Mutations at the Interface Between a Minibinder and an Alphaproteobacterial DUF4269 Protein

The target was a DUF4269 domain-containing protein from Alphaproteobacteria.

Target sequence: MMERPPYHIALERTQILQMLSAFDPRVAGTPPLGIAVETSDIDILCHVTDQPAFMEAVRNIVSSLEDFRIEQWMHGQRPIIASFQGEGWEFEIFASPEPVDRQAGWRHFCIEARLLDLGGEAFRGRVMELRHSGLKTEPAFAKALGLTGDPYIGLFELEGLADDALNERLAAIQG

Starting minibinder: MILFIVKYTYSKDDENTRLTLEFAKGVEVSKELFDKAMEIFNEVKELFEGLDEDSDEDYFEFEVIYREGER

Modelled complex:
């Protein structure tokens, strides 16, 4: 068994972002944040208002990939999730009629990136300890920050804060 | 040549109802197989939409087996 390449090499070799170019594809999740673990996926977020066109793009990808799965949520905005294996990575494409800037996955990615940038190696190390202990990403960030309640909601509440306010929170934890 | 297995899953929980199509592990998926699998996926979707309001069913799954050639 070969070790998988870095996530950006896997993206380059599979050409998935190029094939999805019509749908504002953005890579989110832990690999671009620099906090991936061995079981981390490559998450791609797309803005899709024309689901048949998206499925045609997926159809063109399918012959070069393995373990292919399609899921659709049947209520609300009815996003499509396409999953498959390639280059040793599991890929997950989340296709929603919402612009990517409004998608929960992107919003969480952005606040997480800001926190890592501001909190430096000490904060990153704490998040990684919690991820290795078994916590998923948002719960790990929330616990590292001392947030109570629902981690996913708690992180959204930080979105509107300026860097100074975030820095105050990070400094209080590190003491 | 060989059997191709595609699993279809309907799952309803507190958050949402999900319809899933999954090709068996290790199967090379041709465009023809993809098209056939998607035909069934869309038929199941239409069935769900026809029964959605009154359905008590929380889960079911089935597999479709494709054979190439005479069998």
């Amino acid at each position: 068994m070969m070790e998988r390449p870095p996530y950006h090499i896997a993206l380059e070799r599979t050409q998935i972002l190029q094939m999805l170019s019509a749908f504002d594809p953005r890579v989110a999740g832990t690999p671009p944040l620099g906090i991936a673990v061995e079981t981390s996926d490559i998450d791609i977020l797309c803005h899709v208002t024309d689901q048949p066109a998206f499925m045609e793009a997926v159809r063109n990808i399918v012959s070069s990939l393995e373990d292919f799965r399609i899921e659709q949520w049947m209520h609300g905005q009815r996003p499509i999730i396409a999953s498959f294996q390639g280059e040793g990575w599991e890929f997950e494409i989340f296709a929603s009629p919402e612009p990517v800037d409004r998608q929960a996955g992107w919003r969480h990615f952005c606040i997480e990136a800001r926190l890592l940038d501001l909190g430096g190696e000490a904060f990153r190390g704490r998040v990684m300890e919690l991820r290795h202990s078994g916590l998923k990403t948002e719960p790990a960030f929330a616990k590292a920050l001392g947030l109570t309640g629902d981690p996913y909601i708690g992180l959204f509440e930080l979105e509107g804060l300026a860097d100074d306010a975030l820095n105050e929170r990070l400094a209080a934890i590190q003491g | 040549m060989i059997l191709f297995i595609v699993k279809y899953t309907y799952s309803k929980d507190d958050e949402n109802t999900r319809l899933t199509l999954e090709f068996a592990k290790g199967v090379e998926v041709s465009k023809e197989l993809f098209d056939k699998a998607m035909e069934i996926f869309n038929e199941v979707k239409e069935l769900f939409e026809g029964l959605d309001e009154d359905s008590d069913e929380d889960y079911f799954e089935f597999e479709v087996i494709y054979r190439e050639g005479e069998r």

Every structure and every outcome described here came from a prediction model's view of the interface; nothing was measured in the lab.

The first mutant carried a single mutation, Asp35 to Glu, in the binder's first helix. It was inferior by the score, so the starting sequence remained the working design. Asp35 had packed against target Arg59 and formed a salt bridge with it. Glu35 kept the negative charge but held no steady contact with the target. Nearby, binder Phe34 gave up target Val58 and Val62 and touched Met55 instead, while binder Gly26 lost its backbone hydrogen bond to target Asp67. Binder Asp52 gained a hydrogen bond to target His75, which evidently did not compensate. The likely lesson is that charge alone was not enough here: the longer acidic side chain seems to have suited this spot less well than the short one.

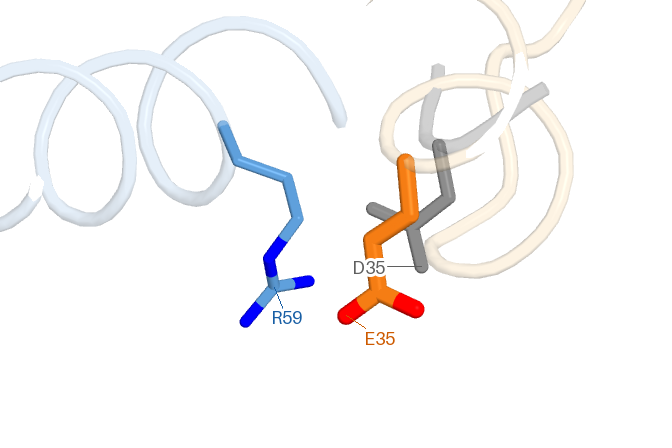
Close-up of Asp35 to Glu, with the old side chain in gray, the new one in orange and target Arg59 in blue. Here and below, any dashes link polar atoms that lie close in one sampled model; only those that persist from model to model count as bonds in the text.

The next mutant combined two mutations in binder loops, Asn16 to Tyr and Lys25 to Tyr. It was far inferior by the score, and neither was kept. Asn16 had packed on target Trp73 and His75, and its side chain had hydrogen-bonded to the backbone of target Met74 and His75. Tyr16 still packed on Trp73, but those hydrogen bonds were gone, as was one from binder Thr17 to His75. At the other site, Tyr25 packed on target Asp67 much as Lys25 had, though without the lysine's positive charge. The lost polar contacts around position 16 may have contributed, but the pair was tested together, so the drop cannot be assigned to either mutation.

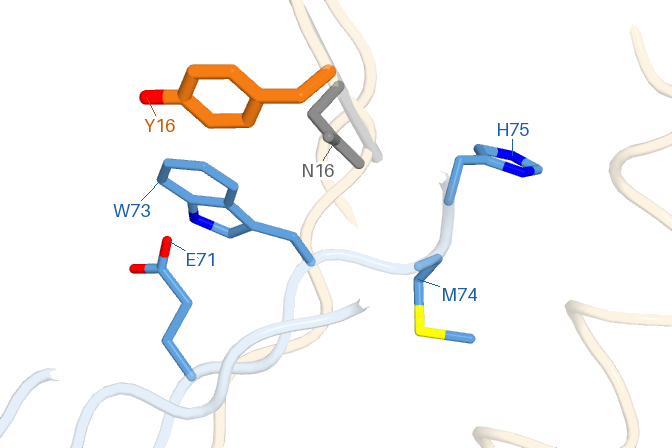
Close-up of Asn16 to Tyr, with target Glu71, Trp73, Met74 and His75.

Lys25 to Phe was then tried alone in the working design. The score was essentially level, and the mutation was not carried forward. Lys25 had packed on target Asp67, whereas Phe25 made only marginal contact with it. Elsewhere, binder Leu21 picked up packing on target Phe68 and Ile70, and binder Val27 formed a backbone-to-backbone hydrogen bond with Asp67. Those gains may have offset the weaker contact at position 25. An aromatic residue was therefore tolerated here, even though it left an acidic neighbor without a charged partner.

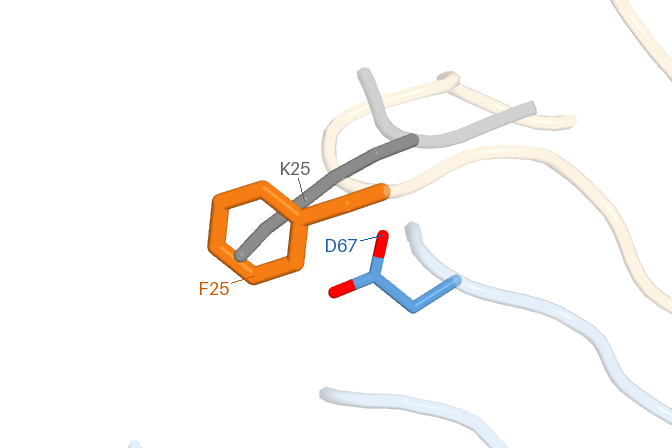
Close-up of Lys25 to Phe, with target Asp67.

Asn16 to His came next, in the same loop position that had earlier been changed to Tyr. This mutant was on a par with the working design by the score, which stayed unchanged. His16 packed on target Trp73, but it lost the contact with His75 and the side-chain hydrogen bonds to the backbone of Met74 and His75. On contacts alone, a decline would have been a reasonable guess. Since none was predicted, the hydrogen bonds of Asn16 were probably not decisive by themselves, and stacking against the aromatic Trp73 may have made up for part of their loss.

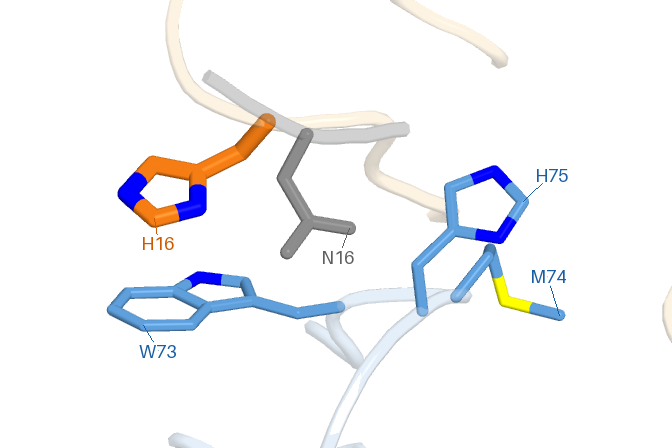
Close-up of Asn16 to His, with target Trp73, Met74 and His75.

Another mutant paired Arg18 to Met, in the binder's second strand, with Asp52 to Thr, near the far end of the first helix. It was inferior by the score, and the working design kept both original residues. Arg18 had packed on target Glu71 and Trp73 and made a salt bridge with Glu71. Met18 covered the same two residues but, being uncharged, could not form that salt bridge. Thr52 only grazed target His75, where Asp52 had made no steady contact. Binder Lys31 gained packing on target Ser63, while binder Val29 lost its contact with target Val62. The missing salt bridge is a plausible cause, though the second mutation prevents a clean attribution.

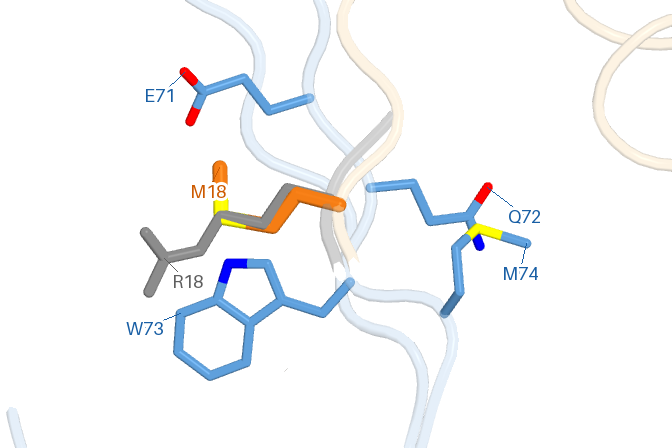
Close-up of Arg18 to Met, with target Glu71, Gln72, Trp73 and Met74.

Arg18 to Asn tested the same strand position without a companion. It too was inferior by the score, and Arg18 was retained. Asn18 still reached target Glu71, packing on it and forming a hydrogen bond, but it no longer touched Trp73, and the salt bridge was gone. A new contact between binder Leu21 and target Phe68 did not rescue the mutant. A neutral polar side chain thus appears to be a poor substitute for arginine here, probably because it lacks both the positive charge and the length to serve Glu71 and Trp73 together.

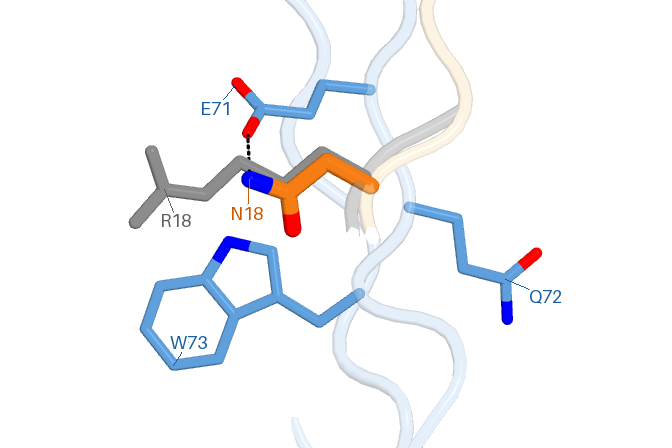
Close-up of Arg18 to Asn, with target Glu71, Gln72 and Trp73.

Attention then moved to the first helix, with Lys31 to Tyr. By the score this mutant was far inferior, and it was set aside. Lys31 had packed on target Arg59 and hydrogen-bonded to target Asn60, despite the like charge of the neighboring arginine. Tyr31 had no steady contact with the target at all. Removing a positive charge from beside Arg59 might have looked attractive, but the lysine was evidently doing useful work. The loss of its packing and hydrogen bond is the likeliest reason for the decline.

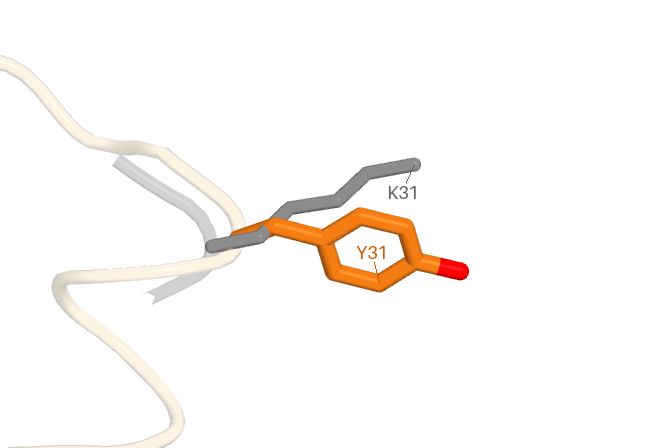
Close-up of Lys31 to Tyr, with the old binder laid onto the new pose and no target residue close enough to be drawn.

Two mutations to alanine followed in one mutant: Leu21 to Ala in the second strand and Asp52 to Ala in the first helix. The mutant was superior by the score, and both mutations were carried into the new working design. Ala21 preserved the backbone-to-backbone hydrogen bond with target Ile70 that Leu21 had made. Position 52 had no steady target contact before or after. The visible gains lay in the loop between strand and helix, where binder Glu28 packed on target Ser64 and binder Val29 formed backbone-to-backbone hydrogen bonds with target Ser64 and Leu65. One possible reading is that a smaller residue at position 21 let the binder settle more closely, but the contacts do not prove it, and the two mutations were never separated.

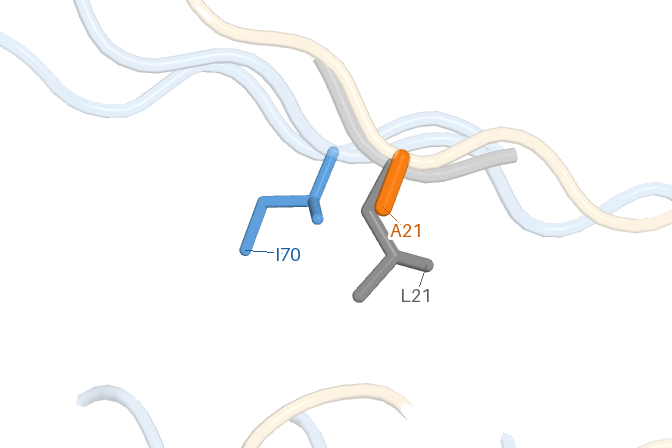
Close-up of Leu21 to Ala, with target Ile70.

On this new working design, Leu19 to Ser in the second strand was combined with Glu28 to Phe in the loop. The result was far inferior by the score, and both mutations were dropped. Leu19 had packed on target Met74 and shared a backbone-to-backbone hydrogen bond with target Gln72, while Glu28 had packed on Ser64. With the two changes in place, the model could no longer settle on a reliable placement for the binder, so no new contacts can be read. Trading a greasy side chain for a small polar one beside Met74 is a plausible cause, but this mutant alone cannot separate it from the change at position 28.

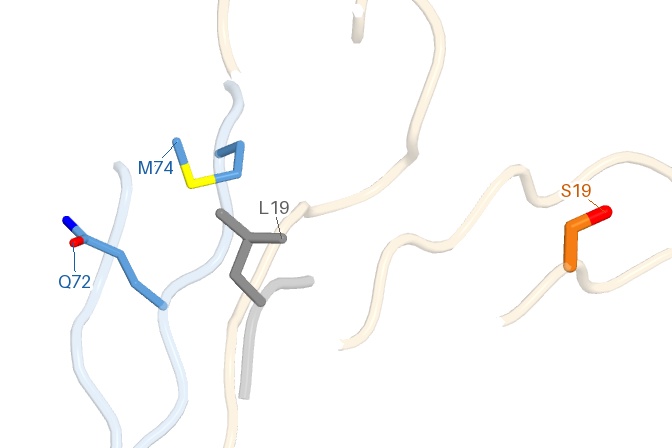
Close-up of Leu19 to Ser, laid onto the earlier design's pose, with target Gln72 and Met74.

The following mutant joined Ala24 to Val, in the loop after the second strand, with Phe41 to Leu in the first helix. It was far inferior by the score, leaving the working design untouched. Ala24 had made only slight contact with target Asp67, whereas Phe41 had packed on target Ile70. Again the predicted placement became unreliable, which hides whatever the new side chains might have touched. Leucine is also hydrophobic but lacks the aromatic ring, so lost packing on Ile70 may have mattered. The added bulk at position 24 could equally have been responsible.

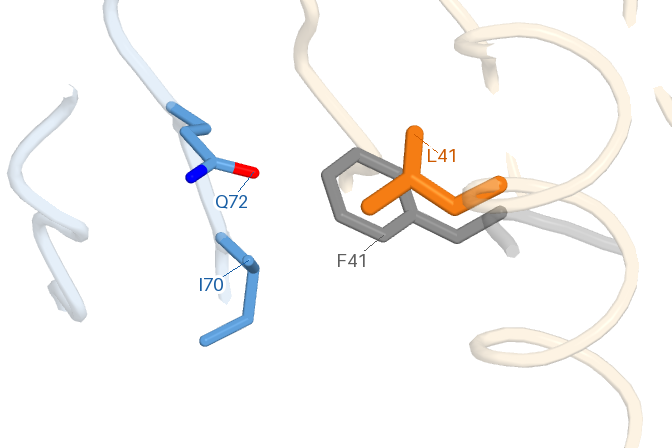
Close-up of Phe41 to Leu, with target Ile70 and Gln72.

Leu19 to Lys returned to the second strand, this time as the only mutation. It was far inferior by the score, and Leu19 stayed. The original side chain had packed on target Met74; after the change, the binder again had no dependable predicted position. A charged side chain is a poor match for the hydrophobic Met74, which probably explains at least part of the loss.

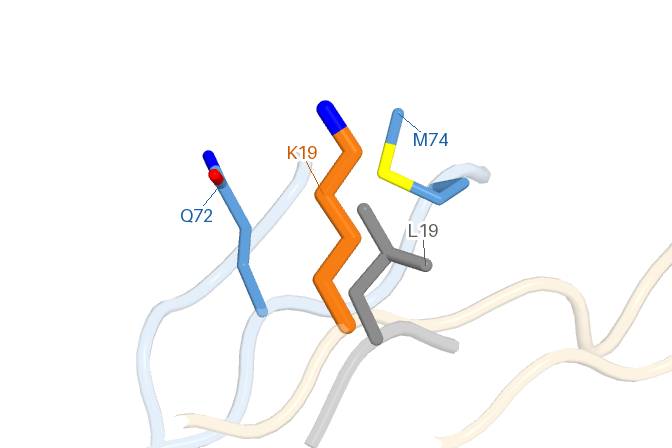
Close-up of Leu19 to Lys, with target Gln72 and Met74.

Leu19 to Asn asked whether a polar residue without charge would fare differently. It did not: the mutant was far inferior by the score, and the working design held. As with lysine, the predicted placement fell apart, and the contacts with Met74 and Gln72 could no longer be relied on. Since neutral asparagine failed as badly as charged lysine, charge cannot be the whole story. The shared feature was the loss of a hydrophobic side chain facing Met74.

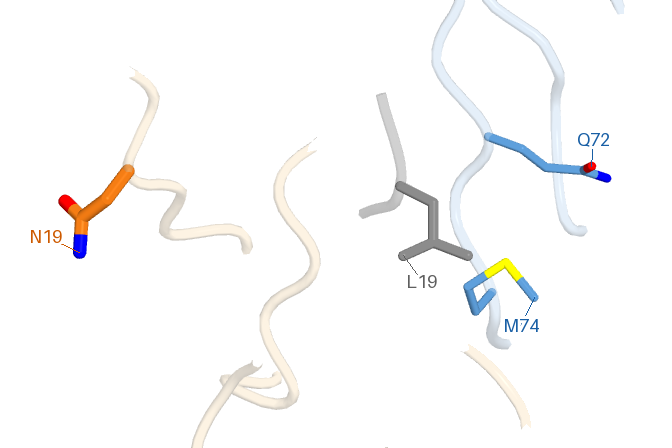
Close-up of Leu19 to Asn, laid onto the earlier design's pose, with target Gln72 and Met74.

Arg18 to Val put a hydrophobic residue at the strand position where Met and Asn had already been tried. The mutant was far inferior by the score, so Arg18 remained. Val18 still packed on target Glu71 and Trp73, but the salt bridge with Glu71 was absent. Binder Lys45 also came close to target Arg78, placing two positive charges near each other. Contact with Trp73 was therefore not sufficient, and the lost charge pairing with Glu71 is again the most likely explanation.

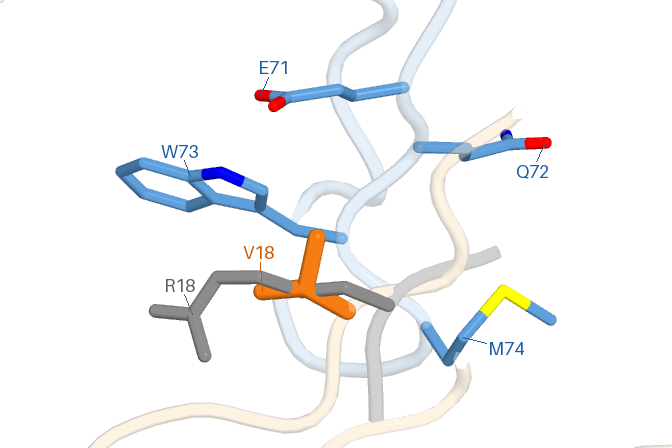
Close-up of Arg18 to Val, with target Glu71, Gln72, Trp73 and Met74.

Phe34 to Tyr, in the first helix, added just one hydroxyl group. Even so, the mutant was far inferior by the score and was not adopted. In the working design, Phe34 packed on target Met55, Val58, Arg59, Val62 and Phe68. Tyr34 retained only Arg59 and Phe68, and its side chain gained a hydrogen bond to the backbone of Met55. A polar group in a largely hydrophobic pocket is the probable problem, with the new hydrogen bond too little to repay the lost packing.

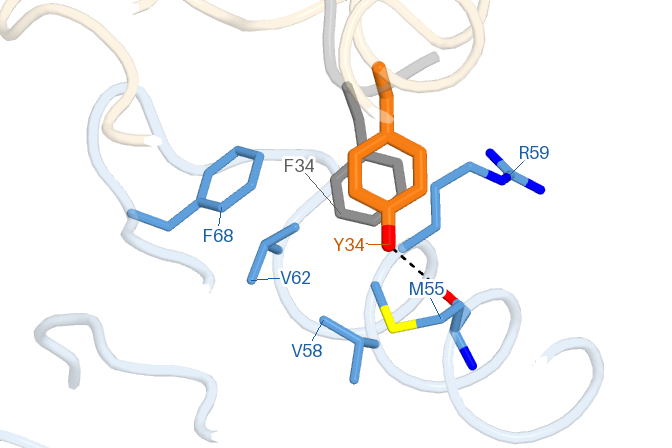
Close-up of Phe34 to Tyr, with target Met55, Val58, Arg59, Val62 and Phe68.

Gly26 to Arg placed a large, positively charged side chain in the loop near target Asp67. The mutant was inferior by the score, and the glycine was kept. The backbone hydrogen bond from position 26 to Asp67 survived, but the arginine side chain added no recorded contact, even with an acidic residue nearby. Binder Glu28 lost its packing on Ser64. The bulkier residue may have disturbed the loop, although the contacts give only a faint hint of that.

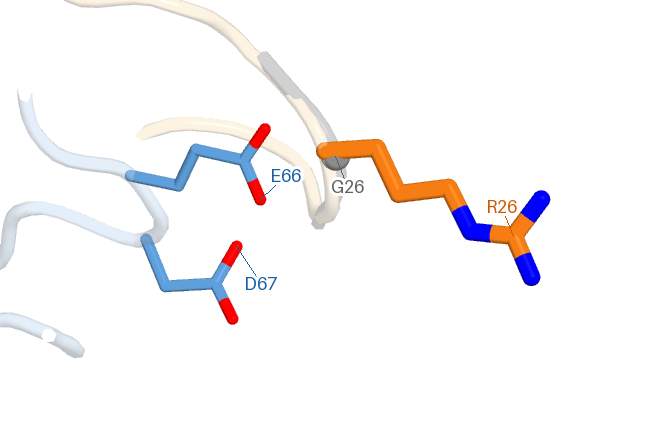
Close-up of Gly26 to Arg, with target Glu66 and Asp67.

Val29 to Glu changed the loop residue just before the first helix. It was inferior by the score, and Val29 was retained. The valine had packed on target Val62 and Phe68 and made backbone-to-backbone hydrogen bonds with Ser64 and Leu65. Glu29 merely skimmed Arg59 and Ser63. Other contacts shifted too: binder Lys31 gained a salt bridge with target Glu56, but binder Asp35 came near that same acidic residue, and contacts made by binder Leu19, Phe23 and Gly26 were lost. Replacing a hydrophobic side chain with a charged one probably cost the packing on Val62 and Phe68.

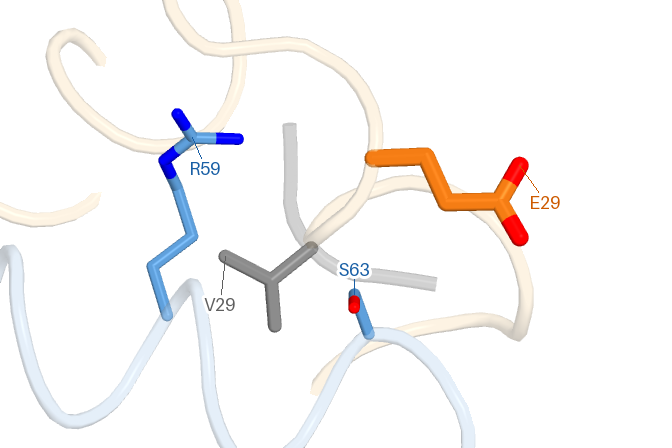
Close-up of Val29 to Glu, with the old binder laid onto the new pose and target Arg59 and Ser63 shown.

Thr20 to Ser, in the second strand, removed a single methyl group while keeping the hydroxyl. This mutant was superior by the score, and Ser20 joined the working design alongside Ala21 and Ala52. Thr20 had packed on target Arg69 and hydrogen-bonded to target Glu71. Ser20 packed on Glu71 instead, with neither of the earlier contacts listed. By contacts alone this looks like a loss, so they do not explain the improvement.

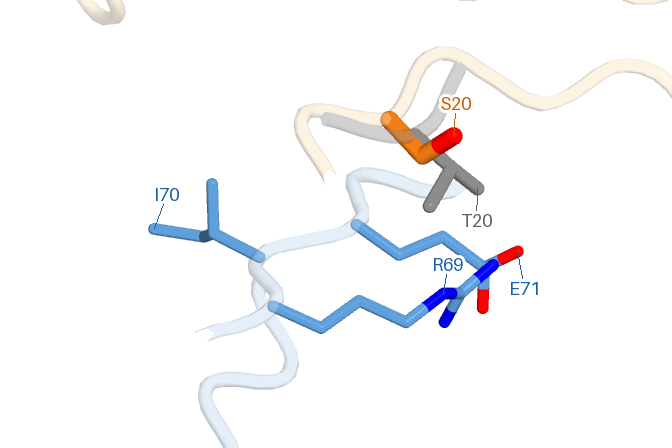
Close-up of Thr20 to Ser, with target Arg69, Ile70 and Glu71.

Glu22 to Lys reversed the charge at another position in the second strand. The mutant was neither better nor worse by the score, and the working design kept Glu22. Glu22 had packed on target Arg69 and formed a salt bridge with it. Lys22 still packed there, but like charges now faced each other. That should be unfavorable in principle, yet no penalty was predicted, and the contacts do not show why.

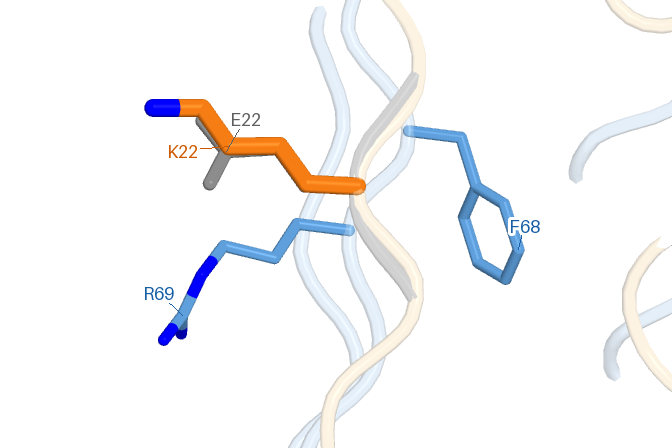
Close-up of Glu22 to Lys, with target Phe68 and Arg69.

The overall best was therefore the working design carrying Leu21 to Ala, Asp52 to Ala and Thr20 to Ser, and it was far superior to the starting minibinder by the score.

Final minibinder: MILFIVKYTYSKDDENTRLSAEFAKGVEVSKELFDKAMEIFNEVKELFEGLAEDSDEDYFEFEVIYREGER

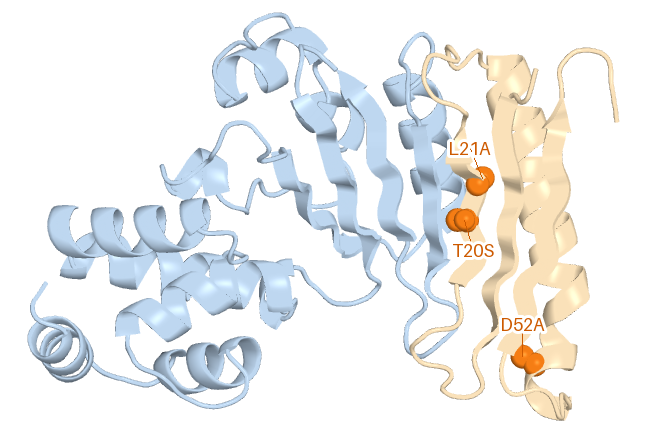
The whole final complex, with the target in pale blue, the binder in pale orange and the side chains that differ from the start shown as orange spheres.

Taken together, the predictions favored a binder that pairs its second strand with target residues 68 to 74 and lays its first helix across the hydrophobic and charged patch around Met55, Arg59 and Val62. In the strand, position 19 called for a hydrophobic side chain against Met74: Lys and Asn each failed alone, and Ser failed alongside another mutation. Position 18 favored Arg, near Glu71 and Trp73; Asn and Val were inferior alone, and Met was inferior in a pair. Small residues were favored at 20 and 21, though the benefit at 21 was never separated from that at 52.

In the helix, position 34 wanted Phe without an added hydroxyl, position 35 preferred Asp to Glu beside Arg59, and position 31 favored Lys over Tyr. In the connecting loop, Val29 suited Val62 and Phe68 better than a charged residue did, and Gly26 was preferred to bulky Arg. Phe41 is best left in place, but with doubt, because it was changed only together with Ala24. Positions 16, 22 and 25 were more forgiving, accepting His, Lys and Phe respectively without a predicted change, although Tyr at 16 and 25 together was strongly unfavorable. The main things to avoid are polar or charged groups against the target's hydrophobic residues, and the loss of Arg18 opposite Glu71.